User: The target is a phage protein, or possibly one domain of it, and the binder is an antibody Fv.
Target sequence: MMKLADTVEGMNSADYKKRFIAEYQQLVIRYRGLANMLNKWDRGIELGFVPTCPRSTYNMQISAMTDYIAVLEARAVMEGIELDASAASYD
Starting design: VH: EVQLVQSGAEVKKPGESLKISCKGSGYDFAFYFIGWVRQMPGKGLEWMGIILPLNSNTRYSPSFQGQVTISADKSITTAYLQWSSLKASDTAMYYCARIKVGIRYYPHHWGQGTLVTVSS VL: DIVMTQTPLSSPVTLGQPASISCRSSQSLDPKGEATILYWLQQRPGQPPRLLIYEASKRASGVPDRFSGSGAGTDFTLKISRVEAEDVGVYYCMQSLLWTLTFGGGTKVEIK

Predicted starting complex, target first:
């Protein structure tokens, strides 16, 4: 499972396409973390902290992140960038 | 193991309301989009829209915006497609499908379909 | 909007003979020959659609190797090397981008 630290090298690359892939990977990793936290919240599982935002704020963030993921995937197709499935895999 | 089970066939008159369902099992329902597809008699497949049950975020195809309501109740792992006032042109088979978030949005699993017949 | 055009509309085939189905998109679906957003669906009579081919050429689980997908850019092909009775149905190409699923018009494969 890819972690956020694994994206740092790509983010600093001189190669535009490597920076793009790192951006996508970071986004998916952050999305997965937030989605898991919200799922725990829904199930009444202990979170390790007390959320200070209402649930609706996090719902808006999820929506923004899924839109961003969709746009980056579309841009990857249009710009000829091969995305790595390892960050996005739930299987 | 992943299953999407849809509600039974419906026979309705124009102007009546209707809500059909799609119950998911064998996976974490909140994490996957549920999409709806219409197939008019003898015609091809048409994309209607999607919902993410985790946050109820919903997107509609422009052709269906304002024509139907897509909703979900993640506590009973069920998505819904709803009309406030049916038309004869709504006569069709309706499928739900599960769509993964992330790389490559495609329906892996489909429900069995719900036939909706609207006639006077 | 992406338009997906399938040909032929109908493909009557003698058992054991090949069938070939074409799908053309109005925009490129495969930026480097890795067609990540082109799929083929099979819909047998009276059944829901099912995934047959994903990423233009990869067979879904349980799909026989007589089914093969190929193509790049805007032109894609589904081939059935030796048509069997169970292959009767309608085949759709599909793409997905920006929350939009776009289907081809369908190609009916039937035994003559």
């Amino acid at each position: 499972m890819m972690k956020l630290a694994d994206t740092v090298e790509g983010m600093n690359s001189a190669d535009y396409k490597k920076r793009f892939i790192a951006e996508y990977q970071q986004l998916v990793i952050r999305y997965r973390g937030l989605a898991n936290m919200l799922n725990k919240w829904d199930r009444g599982i202990e979170l390790g902290f007390v959320p200070t935002c209402p649930r609706s704020t996090y719902n808006m963030q999820i929506s923004a992140m899924t839109d961003y993921i969709a746009v980056l995937e579309a841009r990857a197709v249009m710009e000829g960038i091969e995305l790595d499935a390892s960050a996005a895999s739930y299987d | 193991e992943v299953q999407l089970v849809q509600s039974g066939a419906e026979v309705k008159k124009p102007g009546e309301s209707l809500k059909i369902s799609c119950k998911g099992s064998g996976y974490d329902f909140a994490f996957y989009f549920i999409g709806w597809v219409r197939q008019m008699p003898g015609k091809g497949l048409e994309w209607m829209g999607i919902i993410l049950p985790l946050n109820s975020n919903t997107r509609y195809s422009p052709s269906f915006q304002g024509q139907v309501t897509i909703s979900a109740d993640k506590s009973i792992t069920t998505a819904y497609l709803q009309w406030s006032s049916l038309k004869a042109s709504d006569t069709a088979m309706y499928y739900c499908a599960r769509i993964k978030v992330g790389i490559r949005y495609y329906p892996h699993h489909w429900g069995q379909g719900t036939l909706v017949t609207v006639s006077s | 909007d992406i338009v997906m055009t399938q040909t032929p509309l109908s493909s009557p085939v003698t058992l054991g003979q090949p069938a070939s189905i074409s799908c053309r998109s109005s925009q490129s679906l495969d930026p480097k020959g890795e067609a990540t957003i082109l799929y083929w669906l099979q819909q047998r009579p009276g059944q829901p659609p099912r995934l047959l081919i994903y990423e233009a050429s990869k067979r879904a689980s349980g799909v026989p190797d007589r089914f093969s997908g190929s193509g790049a850019g805007t032109d894609f092909t589904l081939k059935i090397s030796r048509v069997e009775a169970e292959d009767v149905g309608v085949y759709y190409c599909m793409q997905s981008l920006l929350w939009t699923l776009t289907f081809g018009g369908g190609t009916k494969v039937e035994i003559k």
What is the site like?

Reply: It is mostly helical, with a loop region toward the target's C-terminus. All structures and binding effects here are computed predictions, not experimental results. Binder residues are labelled heavy or light, and numbering runs sequentially along each chain.

User: Could heavy N55Y, with light K32T and E34N, weaken the interaction with the target?

Reply: Yes, it likely weakens it greatly. Heavy Asn55, in CDR-H2, lies against target Asn59 and Ile62 and hydrogen-bonds to Ser63 and the Asn59 backbone. Light Lys32 and Glu34, in CDR-L1, sit near like charges, target Lys17 and Glu82. The mutant cannot be placed reliably, and no single mutation can be blamed. The start remains the working design.

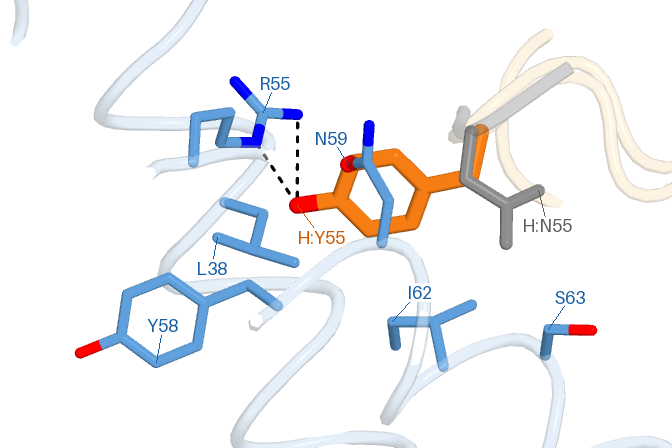
Heavy N55Y near target Asn59, Ile62 and Ser63, with the old side chain gray, the new one orange and target residues blue. Each close-up shows one of several predicted models, with close polar atoms joined by dashes; only those that persist from model to model count as bonds in the text.

User: Is binding better after heavy N55L alone, or not?

Reply: Not. It's predicted to be far worse, again without a dependable bound structure. Leucine is close to asparagine in size, but its side chain cannot hydrogen-bond, which suggests that polarity matters here. Heavy Asn55 stays.

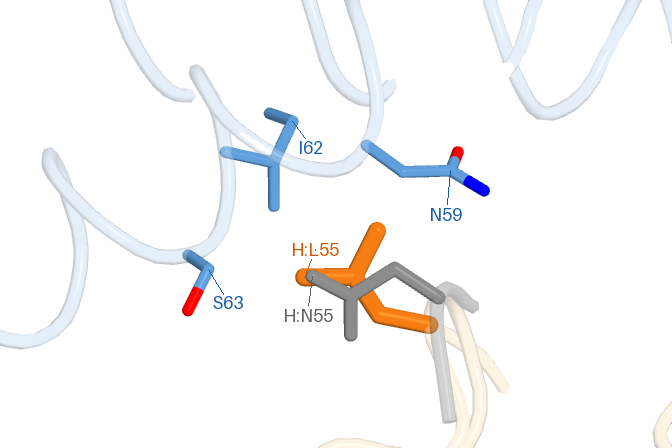
Heavy N55L beside target Asn59, Ile62 and Ser63.

User: Suppose heavy F31S were present. Would the antibody become a poorer binder?

Reply: No, it is expected to be about as good as before. In CDR-H1, phenylalanine rests on target Ala35 and Asn39, which serine only grazes. Heavy Ile103 also loses its packing on target Tyr24, but new polar contacts may compensate, including a salt bridge from light Glu34 to target Lys17. The mutation is not kept.

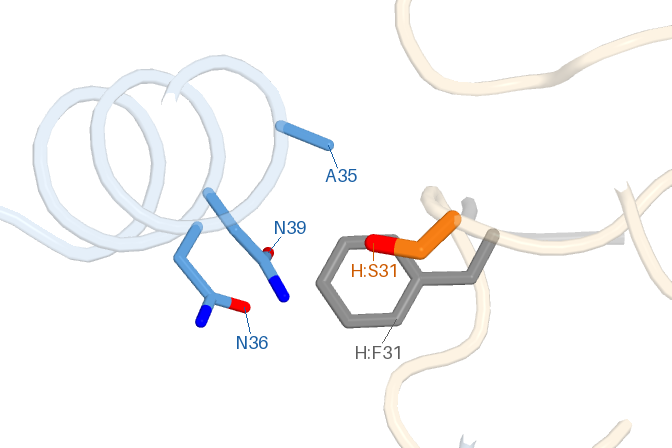
Heavy F31S beside target Ala35, Asn36 and Asn39.

User: Could light L98V weaken the interaction?

Reply: Yes, a large weakening is predicted. Light Leu98, in CDR-L3, covers target Val71 and Ala74. The shorter valine may not reach this nonpolar patch, though its complex is too uncertain to confirm that. Leucine stays.

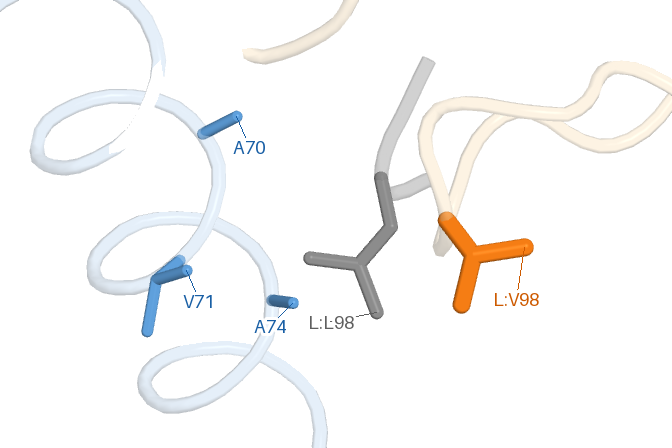
Light L98V laid onto the earlier design's pose, with target Ala70, Val71 and Ala74.

User: Is binding better after heavy I103G, or not?

Reply: Better, yes, in the prediction. Heavy Ile103, in CDR-H3, touches target Tyr24, Leu83, Ala85 and Ala88, and its backbone hydrogen-bonds to Tyr24 and Glu73. Glycine keeps only the Glu73 bond, so the contacts don't explain the gain. Perhaps its flexibility lets the loop settle with less strain. This becomes the working design.

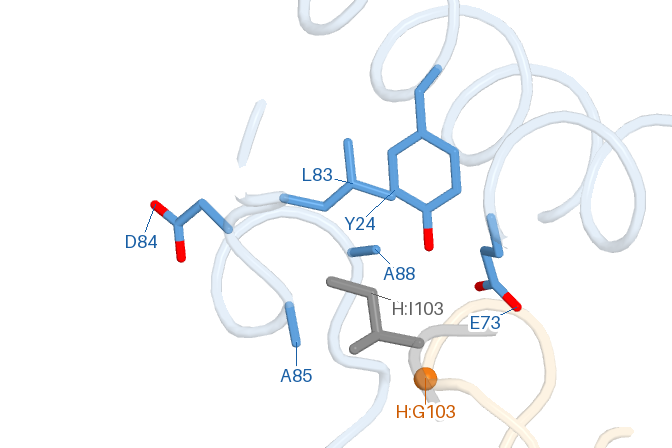
Heavy I103G among target Tyr24, Glu73, Leu83, Ala85 and Ala88.

User: Suppose heavy N55L were present in this new background. Would that make a poorer binder?

Reply: Yes, a far poorer one, as modelled. Leucine fits against target Asn59, Ile62 and Ser63 but gives up asparagine's hydrogen bonds, and neighboring heavy Leu54 loses its backbone bond to target Arg55. Heavy Arg104 gains contact with target Leu83, apparently too little to compensate. Filling the space seems insufficient, and heavy Asn55 stays.

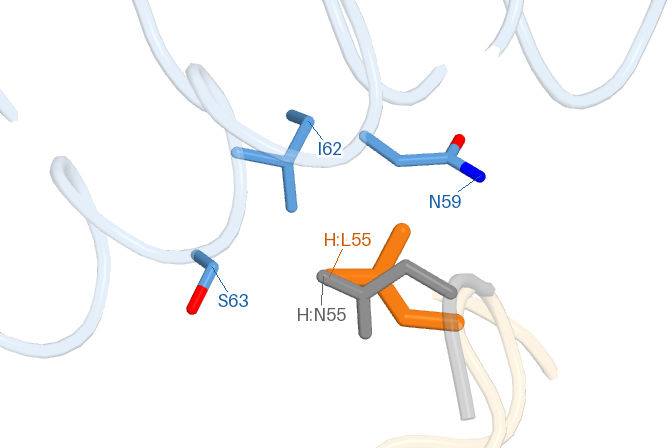
Heavy N55L with target Asn59, Ile62 and Ser63.

User: Could heavy D28K weaken the interaction?

Reply: Yes, it is expected to weaken it severely. Heavy Asp28, in CDR-H1, forms a salt bridge with target Arg43 in the starting design, though it only brushes it in the working design. With lysine, the antibody shifts: the new side chain skims target Asp67, and light Lys32 leaves target Glu79. Reversing the charge near an arginine may disfavor the earlier placement. Aspartate stays.

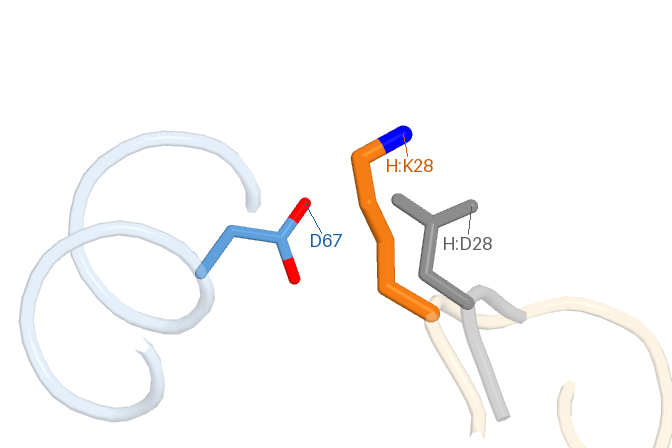
Heavy D28K near target Asp67, with the old binder laid onto the new pose.

User: Is binding better after heavy Y105R, or not?

Reply: Better, yes, as computed. Tyrosine at this CDR-H3 position hardly reaches target Glu73, whereas arginine forms a salt bridge with it and lies against Ala70. A long, positive side chain seems well suited to an acid beside a small nonpolar residue. Elsewhere, light Trp99 gains a hydrogen bond to target Asp67, and heavy Val101 meets target Thr66. Heavy Y105R joins I103G in the working design.

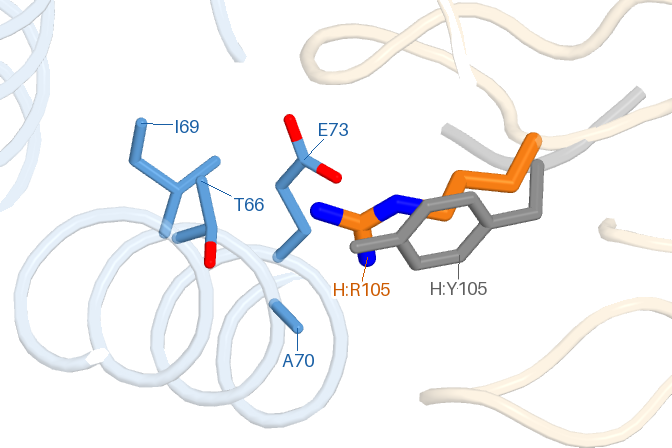
Heavy Y105R beside target Thr66, Ile69, Ala70 and Glu73.

User: Suppose heavy L54N were present. Would the antibody become a poorer binder?

Reply: Yes, a poorer one is predicted. Heavy Leu54, in CDR-H2, nestles among target Ala35, Leu38 and Ile62. Asparagine keeps the backbone bond to target Arg55 and adds a side-chain bond to it, but abandons the nonpolar cluster. Light Trp99 also loses its bond to target Asp67. The added polar contact probably cannot repay the lost packing, so leucine stays.

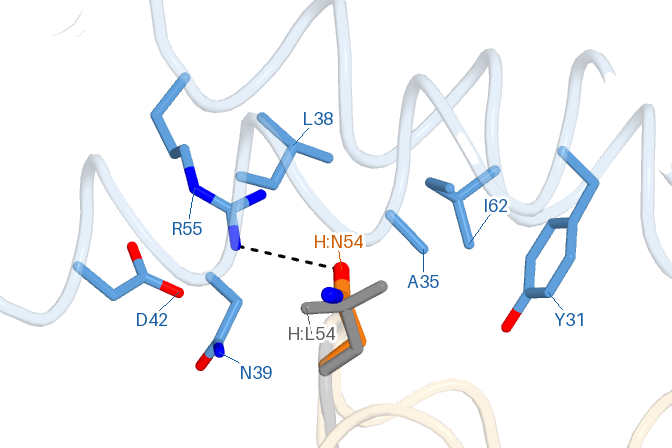
Heavy L54N among target Ala35, Leu38, Arg55 and Ile62.

User: Could heavy K100S weaken the interaction?

Reply: Unlikely; predicted binding stays similar. Heavy Lys100, in CDR-H3, forms a salt bridge with target Asp91, which serine scarcely contacts. That aspartate ends the target chain, where mobility and water may make an ion pair worth little. The working design keeps lysine.

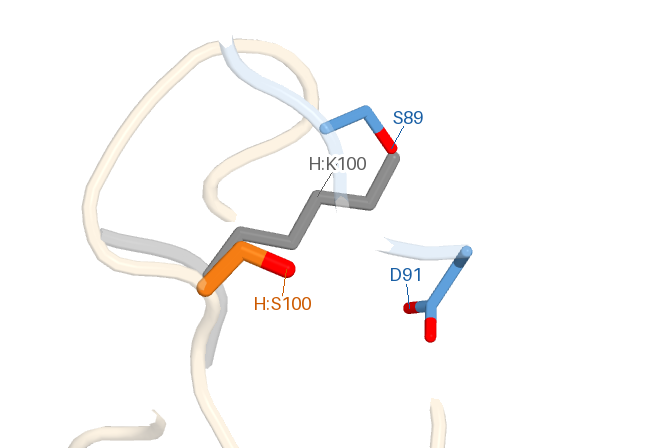
Heavy K100S near target Ser89 and Asp91.

User: Is binding better after heavy L54V, or not?

Reply: Not. It's computed to be far worse. Valine retains contact with target Leu38 and the backbone bond to Arg55, but loses Ala35 and Ile62. It probably lacks the reach, and unlike asparagine it offers no extra hydrogen bond in return. Leucine stays.

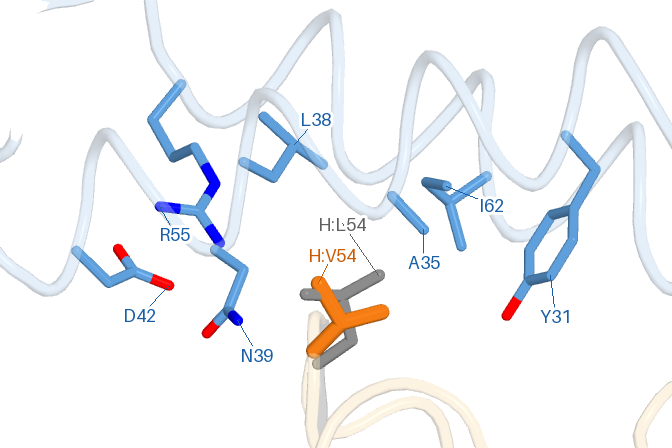
Heavy L54V among target Ala35, Leu38, Arg55 and Ile62.

User: Suppose light L98P were present. Would that make a poorer binder?

Reply: Yes, a poorer one, by prediction. Light Leu98 now spans target Ala70, Val71 and Ala74, while proline touches only the alanines. Other packing goes too, including light Pro31 on target Val77 and light Lys32 on target Glu79. Together with the valine design, this suggests that leucine's length matters. The mutation is dropped.

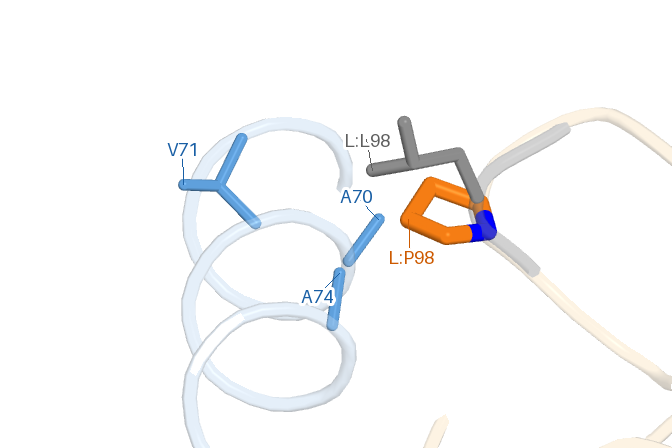
Light L98P beside target Ala70, Val71 and Ala74.

User: Could heavy V101P, R104M and R105K together weaken the interaction?

Reply: Yes, the modelled interaction is much weaker. Within CDR-H3, proline at 101 trades valine's contacts with target Tyr31 and Thr66 for Tyr90. Neither arginine nor methionine at 104 holds a steady contact. Lysine at 105 keeps the positive charge yet loses target Ala70 and the Glu73 salt bridge. That loss plausibly contributes, but the effects cannot be separated. None is carried forward.

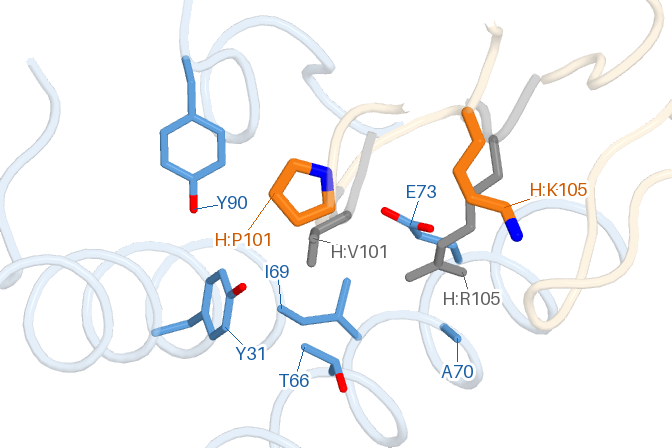
Heavy V101P and R105K with target Tyr31, Thr66, Ala70, Glu73 and Tyr90.

User: Is binding better after heavy F31L, L54I and R104I, or not?

Reply: Better, yes, according to the prediction. Heavy Leu31 keeps target Ala35 and Asn39, exchanges Asn36 for Tyr90, and adds a backbone bond to target Tyr31. Heavy Ile54 holds target Leu38 and Arg55, trading Ala35 and Ile62 for Asn39. Where arginine has no lasting contact, heavy Ile104 lies against target Leu83 and Ala85 and bonds through its backbone to Glu73.

Heavy Val101 and Gly102 also gain backbone bonds to target Tyr90 and Tyr24, respectively, while heavy Asn55 loses its bond to target Ser63. Closer engagement of the target's C-terminal loop may explain the gain, though no mutation can take the credit alone. All three enter the working design.

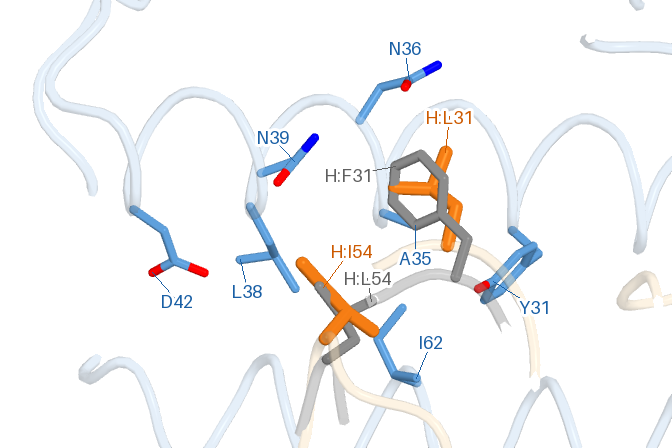
Heavy L54I and F31L with target Tyr31, Ala35, Leu38, Asn39 and Ile62.

User: Suppose heavy L31F and I54L were present, along with light W99Y. Would the antibody become a poorer binder?

Reply: Yes, a poorer one is expected. The heavy reversions restore their earlier contacts, while heavy Val101 and Gly102 lose their new backbone bonds and heavy Leu52 leaves target Tyr31. In CDR-L3, light Tyr99 covers target Thr66, Asp67 and Ala70 as tryptophan does, and adds hydrogen bonds to the first two. Extra hydrogen bonds evidently don't guarantee improvement, but the cost could lie in the reversions, the tyrosine or both. The working design is unchanged.

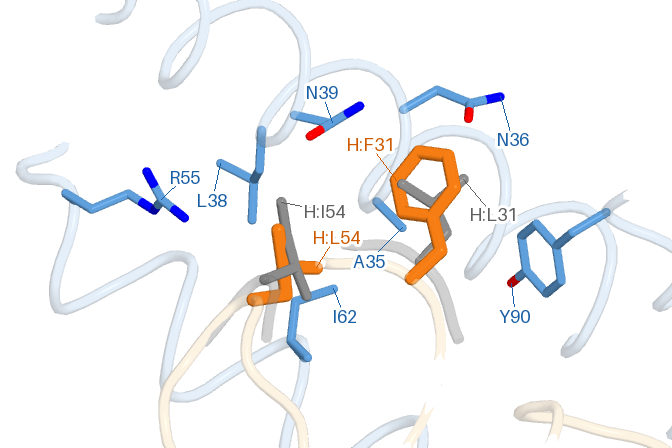
Heavy I54L and L31F with target Ala35, Leu38, Asn39, Arg55, Ile62 and Tyr90.

User: Which design is best overall?

Reply: The one carrying heavy F31L, L54I, I103G, R104I and Y105R, with the light chain unchanged. It is predicted to bind far better than the start, with a confidently modelled interface.
Final sequence: VH: EVQLVQSGAEVKKPGESLKISCKGSGYDFALYFIGWVRQMPGKGLEWMGIILPINSNTRYSPSFQGQVTISADKSITTAYLQWSSLKASDTAMYYCARIKVGGIRYPHHWGQGTLVTVSS VL: DIVMTQTPLSSPVTLGQPASISCRSSQSLDPKGEATILYWLQQRPGQPPRLLIYEASKRASGVPDRFSGSGAGTDFTLKISRVEAEDVGVYYCMQSLLWTLTFGGGTKVEIK

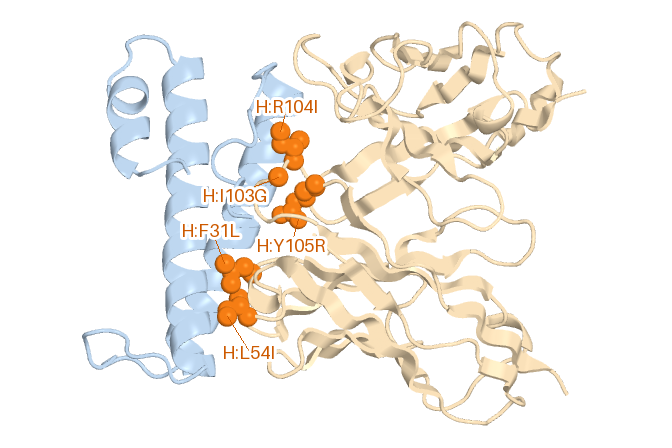
The whole final complex, with the target pale blue, the binder pale orange and side chains that differ from the start as orange spheres.

User: What does this target want from a binder?

Reply: Along the helices, the predictions favor nonpolar side chains with enough reach: leucine or isoleucine at heavy 54 against target Leu38, and leucine at light 98 over target Ala70, Val71 and Ala74, with light Trp99 alongside. They also favor well-placed polar partners: heavy Asn55 bonding to the backbone of target Asn59, and heavy Arg105 pairing with target Glu73. Glycine is preferred to isoleucine at heavy 103, and heavy Leu31, Ile54 and Ile104 are favored as a set.

The predictions argue against leucine at heavy 55, lysine at heavy 28, valine or asparagine at heavy 54, and valine or proline at light 98. An aromatic ring at heavy 31 and a salt bridge from heavy 100 both appear dispensable.